# Substitutions in a minibinder against 2-amino-4-hydroxy-6-hydroxymethyldihydropteridine pyrophosphokinase

Target sequence: MHRVFLSIGSNIGEKEKNCLQAIAILEQSGLIINKKSSIYITKPWGFKNQPDFANMAVEAFTDFDPRELLQLIKKIEKQMGRKSTIKYGPRIIDIDIIFYDNLIYESENLNIPHPLMHKRYFVLKPLVEIAPDFVHPVLGLTIKELFDNL

Starting binder sequence: DEEWVIDKLEEIYKYLRDFSDELEFGDIDDEEDLEEFKKFVSKLLKFFAKLYKSGKIDKDSPEFKAIVRKFRRLRRRMKKKDPGYKFSIDDYL

Predicted starting complex, target first:
């Protein structure tokens, strides 16, 4: 079993329901969901008719290796109705692998830890709720410390 | 300054990830969509090159390296759909 942290987001349709549905499908696919954060909704400030984002994080356990987990994620995103970004705009669901154990892996199609996670409020806020003391394997800082550095 | 740069790098990263997936899974439906797709990729590439030339990107950072790798992957997948596709991030770096 490998410990993974996923970031789950939606900015169209029933956003909260979409995030929870993604978790249900992950669980049905064999992931053991150990912790779920609250869902955080942020409204655009000052400008525009942009949809709000719903974001959350999960801690899960899996026997999938990183490439198998990525393939499963892509399948779930397509199953939930993900369409061409050019044609349809915002995404019904986004699932990102943030951490996979303490793995450091960099390739053209998969980067673990996620290369921008430490700079993004919408990733760190849910993560600090469920895993404040987890140490970023490259940066050597806890999630709490990364969040406080924003 | 730095905050807006990070926001733009994340936008570029997400678009490149999404576009690679759309090409791989065959979500581009017709030639008009493919041409619009190529136009938008060209805009992202030129914008990223502008940020690079302005000195606002740390070329040793994990985000810079990840974005360059995604541009290279996207180019290879684009060439499978259109063998004549010529744009490359390497021409701007």
């Amino acid at each position: 079993m490998h410990r993974v942290f996923l970031s789950i987001g939606s900015n169209i349709g029933e956003k909260e329901k979409n995030c929870l549905q993604a978790i249900a499908i992950l669980e049905q696919s064999g992931l053991i969901i150990n912790k779920k954060s609250s869902i955080y909704i942020t409204k655009p400030w000052g400008f525009k008719n942009q949809p709000d984002f719903a974001n959350m994080a999960v801690e899960a356990f899996t026997d999938f290796d990183p490439r198998e987990l990525l393939q499963l994620i892509k399948k779930i995103e397509k199953q939930m109705g993900r369409k061409s970004t050019i044609k349809y705009g915002p995404r019904i669901i986004d699932i990102d692998i943030i951490f996979y154990d303490n793995l450091i892996y960099e390739s053209e199609n998969l980067n673990i830890p996620h290369p921008l996670m430490h700079k993004r409020y919408f990733v760190l806020k849910p993560l600090v709720e469920i895993a404040p003391d987890f140490v970023h394997p490259v940066l050597g800082l806890t999630i709490k410390e990364l969040f406080d550095n924003l | 300054d730095e905050e807006w740069v990070i926001d733009k790098l994340e936008e570029i990263y997400k678009y490149l990830r999404d576009f690679s997936d759309e090409l791989e899974f065959g979500d581009i439906d017709d030639e008009e969509d493919l041409e619009e797709f190529k136009k938008f990729v060209s805009k992202l590439l030129k914008f990223f090159a502008k940020l690079y030339k302005s000195g606002k990107i740390d070329k040793d950072s994990p985000e810079f390296k990840a974005i360059v790798r995604k541009f290279r992957r996207l180019r290879r997948r684009m060439k499978k759909k259109d063998p004549g596709y010529k744009f490359s991030i390497d021409d701007y770096l």

Nothing was measured in the lab: all structures and all effects on binding were predicted by a model.

## 1. E22->R + A66->S

For the E22->R + A66->S mutant, the predicted interface with the target was worse than that of the starting binder, which served as the first template. The substitutions reversed a charge in the binder's helix 1 and added a hydroxyl in helix 3. Neither sequence could be placed reliably on the target, so there were no contacts to explain the decline. Both substitutions were dropped.

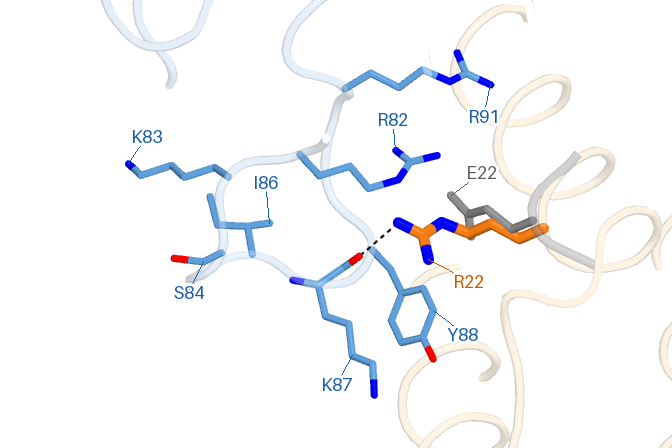
Close-up of E22->R with target residues including R82, K83 and K87, showing the old side chain in gray, the new one in orange and the target's residues in blue. Each close-up shows one of several predicted models, with close polar atoms joined by dashes; the discussion ignores those that don't recur across predictions.

## 2. I6->V + P62->I

With I6->V + P62->I, the binder's predicted affinity rose, and this mutant became the template. It also settled into a defined position on the target, which the starting binder had not done. V6, in helix 1, lay against target K119 and R120, whose long side chains offer nonpolar stems. I62, in helix 3, rested on target P115 and V138.

Isoleucine suits such a hydrophobic patch, and it restores the backbone NH that proline lacks. Either effect may have helped, but the gain could not be assigned to one substitution.

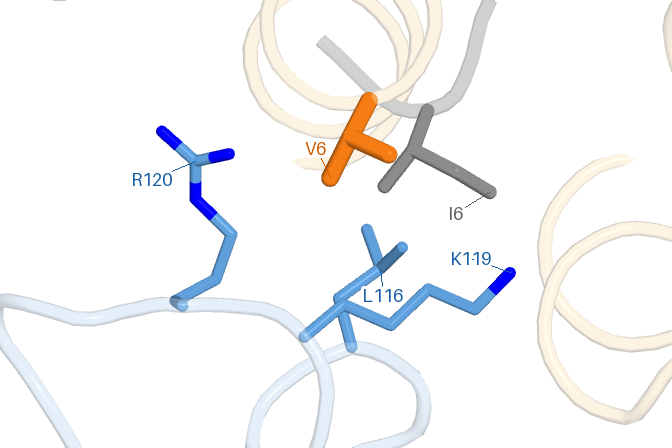
Close-up of I6->V with target L116, K119 and R120.

## 3. K70->N + R73->N

K70->N + R73->N was predicted to be a large improvement on the template, and replaced it. Both positions are in helix 3. Binder K70 had hydrogen-bonded to the backbone of target E108 and N109. Binder R73 had lain against both residues and hydrogen-bonded to N109, but had also sat near the like charge of target K74. Afterwards, N70 rested on target N109 and N73 only grazed it.

The binder also shifted as a whole. Its E10 gained a hydrogen bond and packing with target H114, left target F122 and came close to the like-charged target D96, while its Y13 lost packing on target H114 and L116. Shorter, neutral side chains may have relieved repulsion and let the helices seat differently, although neither substitution was tested alone.

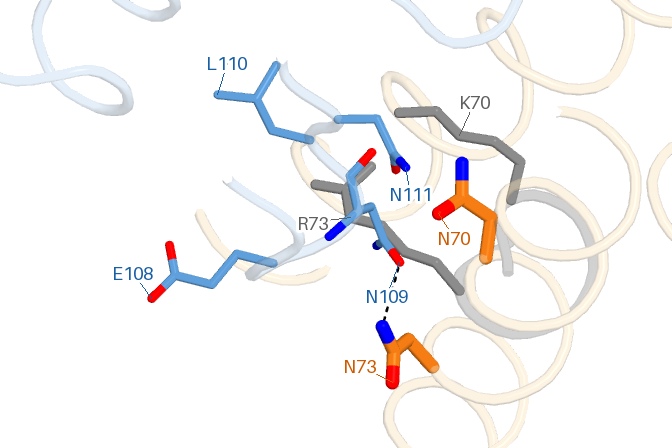
Close-up of K70->N + R73->N with target E108, N109, L110 and N111.

## 4. E10->K + F25->K

When E10->K + F25->K was introduced, the modelled complex was much weaker, and the template was kept. Binder E10, in helix 1, had formed a salt bridge with target R120, hydrogen-bonded to target H114 and packed against H114 and L116. F25, further along that helix, had only brushed target Q71.

The mutant had no dependable placement. Lysine at position 10 could neither pair with arginine nor accept a hydrogen bond, which plausibly outweighed any attraction to target D96. Losing the aromatic ring at position 25 may also have mattered.

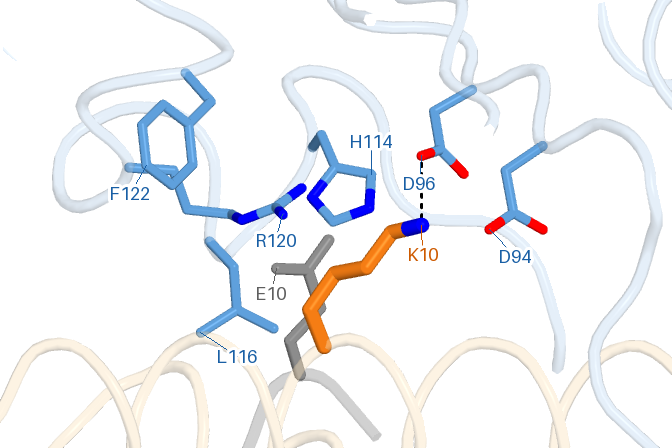
Close-up of E10->K with target residues including D96, H114, L116 and R120.

## 5. W4->Q + D7->E

For W4->Q + D7->E, the interface was predicted to bind far worse, so neither helix 1 substitution was retained. Binder position 4 had no lasting contact with the target before or after. Binder D7 had packed on target W45 and formed a salt bridge with target R120, whereas E7 kept only the packing.

Nearby, binder E10 lost its hydrogen bond and packing with target H114 and leaned on R120, while binder Y13 gained packing on H114 and rearranged its hydrogen bonding to target N111. One extra methylene may have misplaced the carboxylate despite conserving the charge. The lost tryptophan could also have affected the binder's own fold.

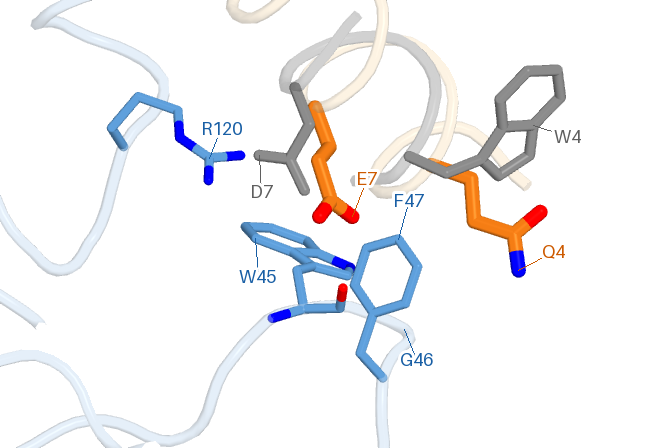
Close-up of D7->E + W4->Q with target W45, G46, F47 and R120.

## 6. K8->Q + E63->D

Carrying K8->Q + E63->D, the binder fell sharply in predicted affinity, and the template stood. Binder K8, in helix 1, had made no consistent contact. Binder E63, in helix 3, had lain along target L116 and K119 and formed a salt bridge with the latter.

The model could not settle on a position for this mutant. Aspartate may have been too short to supply both the packing and the charge pair, though an indirect effect of K8->Q was not excluded.

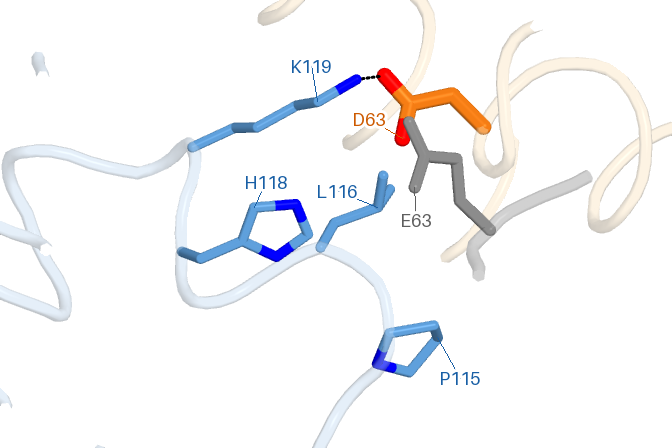
Close-up of E63->D with target P115, L116, H118 and K119.

## 7. E36->Q + N70->H

E36->Q + N70->H brought essentially no predicted change from the template and was not carried forward. In helix 2, binder E36 had rested on target K87, while Q36 just reached target Y88. In helix 3, binder N70 had packed on target N109. H70 kept that contact, added target L110, and hydrogen-bonded to target N111 and the backbone of E108.

Elsewhere, binder K14 gained a salt bridge with target E77. Histidine's polar ring appeared compatible with this loop, but the richer contacts gave the pair no net advantage.

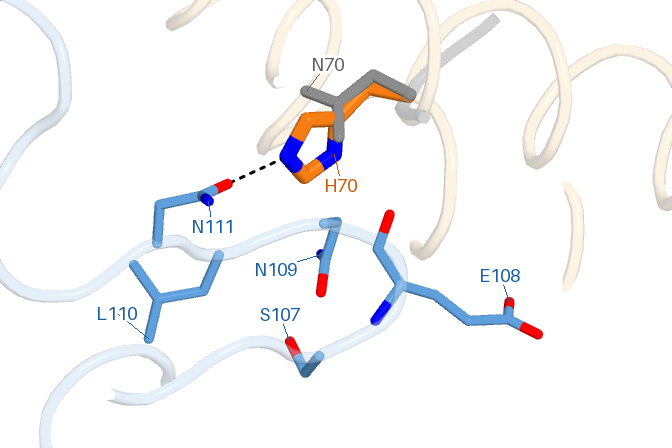
Close-up of N70->H with the target segment from S107 to N111.

## 8. E3->M + L9->P

When E3->M + L9->P was introduced, the predicted complex was far weaker, and the mutant was discarded. In helix 1, binder E3 had lain against target W45 and binder L9 against target L116. The mutant had no trustworthy binding geometry.

Proline within a helix removes a backbone hydrogen bond and favors a kink, and here it also replaced a hydrophobic contact. That made L9->P the likelier cause, although E3->M was never examined separately.

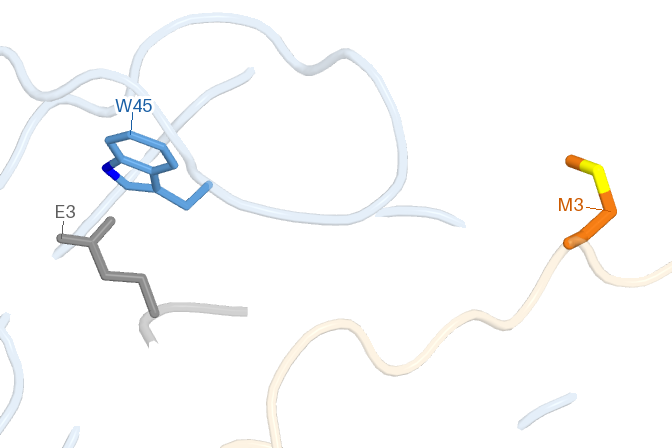
Close-up of E3->M with target W45, with the mutant laid onto the template's pose.

## 9. D33->N + R77->Y

For D33->N + R77->Y, the modelled interface bound about as well as before, and the template was unchanged. Binder position 33, in helix 2, made no persistent contact as either residue. Binder R77, in helix 3, had skimmed target E108 and N109, and Y77 lost even that. Binder R17 gained packing on target L110. Both substituted positions were peripheral, which probably explains the tolerance.

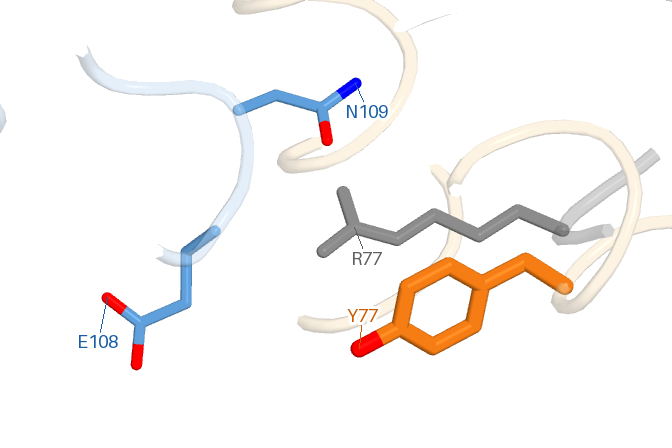
Close-up of R77->Y with target E108 and N109.

## 10. L9->R

With L9->R alone, predicted affinity dropped steeply, and the substitution was rejected. Leucine's contact with target L116 gave way to a complex that the model could not reliably assemble.

Arginine is comfortable in helices, so helix breaking was an unlikely explanation here. Together with the proline mutant, this suggested that binder position 9 needs a hydrophobic side chain, whether to meet the target's leucine or to support the binder's own core.

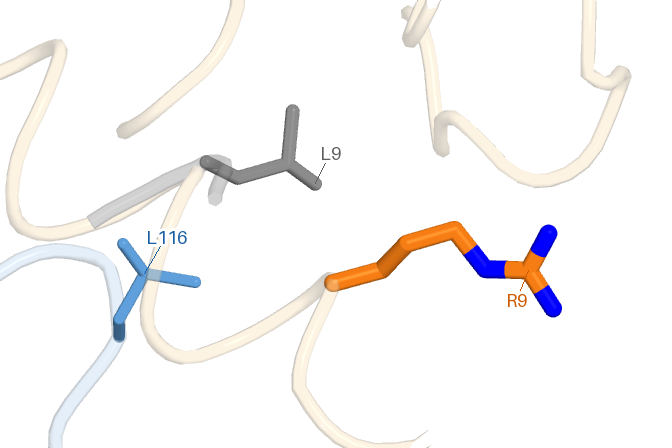
Close-up of L9->R with target L116, with the mutant laid onto the template's pose.

## 11. D21->T

D21->T was a predicted improvement and became the new template. Binder D21, in helix 1, had formed salt bridges with target R67 and K74, whereas T21 made only glancing contact with target L70 and K74. Binder K14 also lost a salt bridge with target D94.

In exchange, binder Y13 packed on target H114, binder R17 packed on target L110, and the backbone of binder L16 hydrogen-bonded to target N109. Exposed salt bridges often contribute little because water competes for both partners. Releasing these may have allowed a better fit along the middle of the helix.

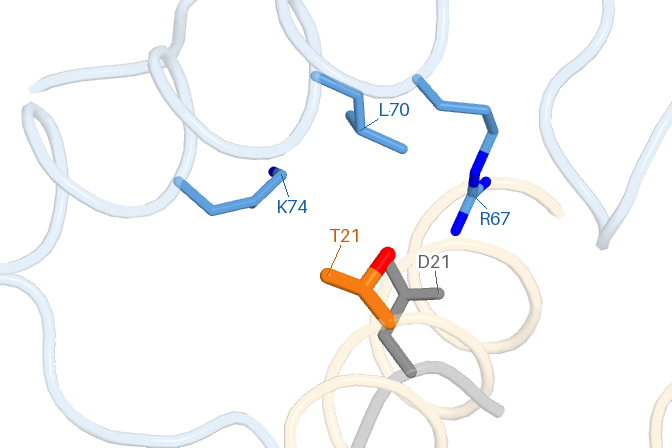
Close-up of D21->T with target R67, L70 and K74.

## 12. S20->A + N70->M

When S20->A + N70->M was introduced, the computed complex was weaker, so both were set aside. Binder S20, in helix 1, had hydrogen-bonded to the backbone of target E108. In this template, binder N70 had hydrogen-bonded to target N111 and, through its own backbone, to target N109. A20 and M70 retained only packing on N109.

Binder L16 also lost its bond to that residue, and binder R17 lost packing on target L70 and N109. New hydrogen bonds from binder E24 and R69 evidently did not compensate. This target loop seemed to prefer polar partners, though the cost could not be divided between the two positions.

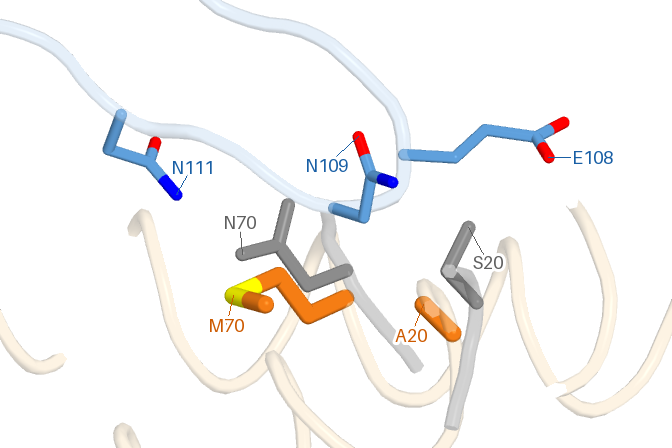
Close-up of N70->M + S20->A with target E108, N109 and N111.

## 13. K14->R + D27->E

For K14->R + D27->E, the interface was predicted to bind much as before, and the template remained. Binder K14, in helix 1, had paired with target D96. R14 paired with both D94 and D96 and touched target W45, but approached the positive target R91. In a binder loop, D27 had grazed target K78, and the longer E27 formed a salt bridge with it.

Contacts near target W45 were reshuffled, and binder E10 lost packing on target H114. The added charge pairs may have been offset by that loss and by the new repulsion.

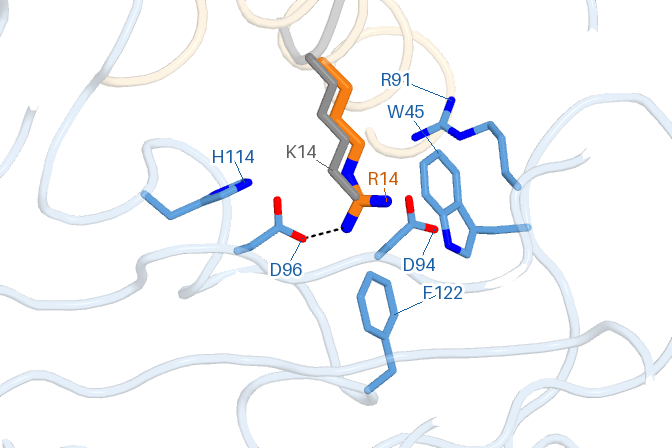
Close-up of K14->R with target residues including W45, R91, D94 and D96.

## 14. E36->F + A66->T

With E36->F + A66->T, the binder's expected affinity fell, and neither substitution was kept. In helix 2, binder E36 had scarcely met target I86, while F36 lay on target K87. In helix 3, binder A66 had packed on target P115, and T66 reached target N111 as well.

However, binder Y13 lost its hydrogen bond to the backbone of target N111, binder L16 lost its bond to target N109, and binder R17 left target L70. Branched threonine may have crowded this region, and it also favors helices less than alanine does. A contribution from F36 remained possible.

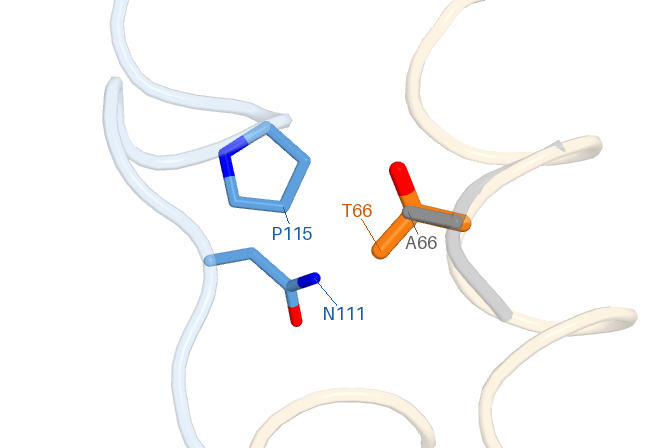
Close-up of A66->T with target N111 and P115.

## 15. E10->N + E63->L

E10->N + E63->L was a large predicted regression, leaving the template in place. Binder E10 had engaged target H114, L116 and R120, and binder E63 had engaged target P115, L116 and K119. The mutant could not be positioned with any certainty.

Asparagine removed the clash of charges with target D96, and leucine could in principle still pack, but neither could form the glutamates' salt bridges to target R120 and K119. The result fitted the earlier losses at these positions, although neither glutamate was ever changed alone.

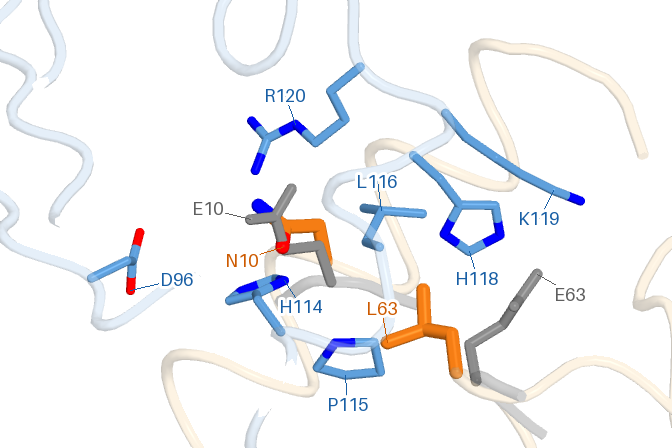
Close-up of E10->N + E63->L with target residues including H114, L116, K119 and R120.

## The final design

The best design was mutant 11, which carried I6->V + D21->T + P62->I + K70->N + R73->N. It was predicted to bind far better than the starting binder, with a confidently modelled interface.

Final binder sequence: DEEWVVDKLEEIYKYLRDFSTELEFGDIDDEEDLEEFKKFVSKLLKFFAKLYKSGKIDKDSIEFKAIVRNFRNLRRRMKKKDPGYKFSIDDYL

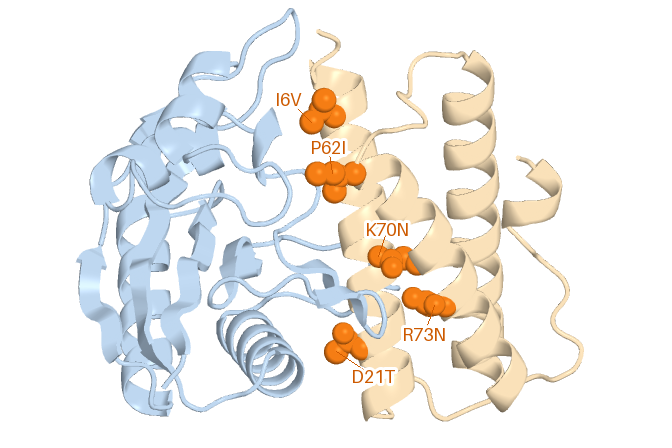
The whole final complex, with the target in pale blue, the binder in pale orange and the side chains that differ from the start as orange spheres.

## What the predictions favored

The predictions favored an interface carried by binder helices 1 and 3. Around target P115 and L116, they favored nonpolar packing from binder I62 and a small A66, with V6 on the stems of target K119 and R120 and Y13 against target H114 and P115. Leucine at binder position 9 appeared important, although it was not a direct contact in the final model.

Beside that patch, they favored acids of the right length: binder D7 and E10 for target R120, and E63 for target K119. Target D96 was met by binder K14 and R17. Along target E108 to N111, the preferred partners were neutral and polar, namely binder S20, N70 and N73, with histidine apparently tolerated at 70. Threonine was favored over aspartate at binder position 21.

The changes to avoid were arginine or proline at binder position 9 and, judging from paired substitutions, altering the acids at 7, 10 and 63, restoring long positive side chains at 70 and 73, stripping polar groups from 20 and 70, or enlarging 66. Extra contacts and salt bridges did not in themselves improve predicted binding.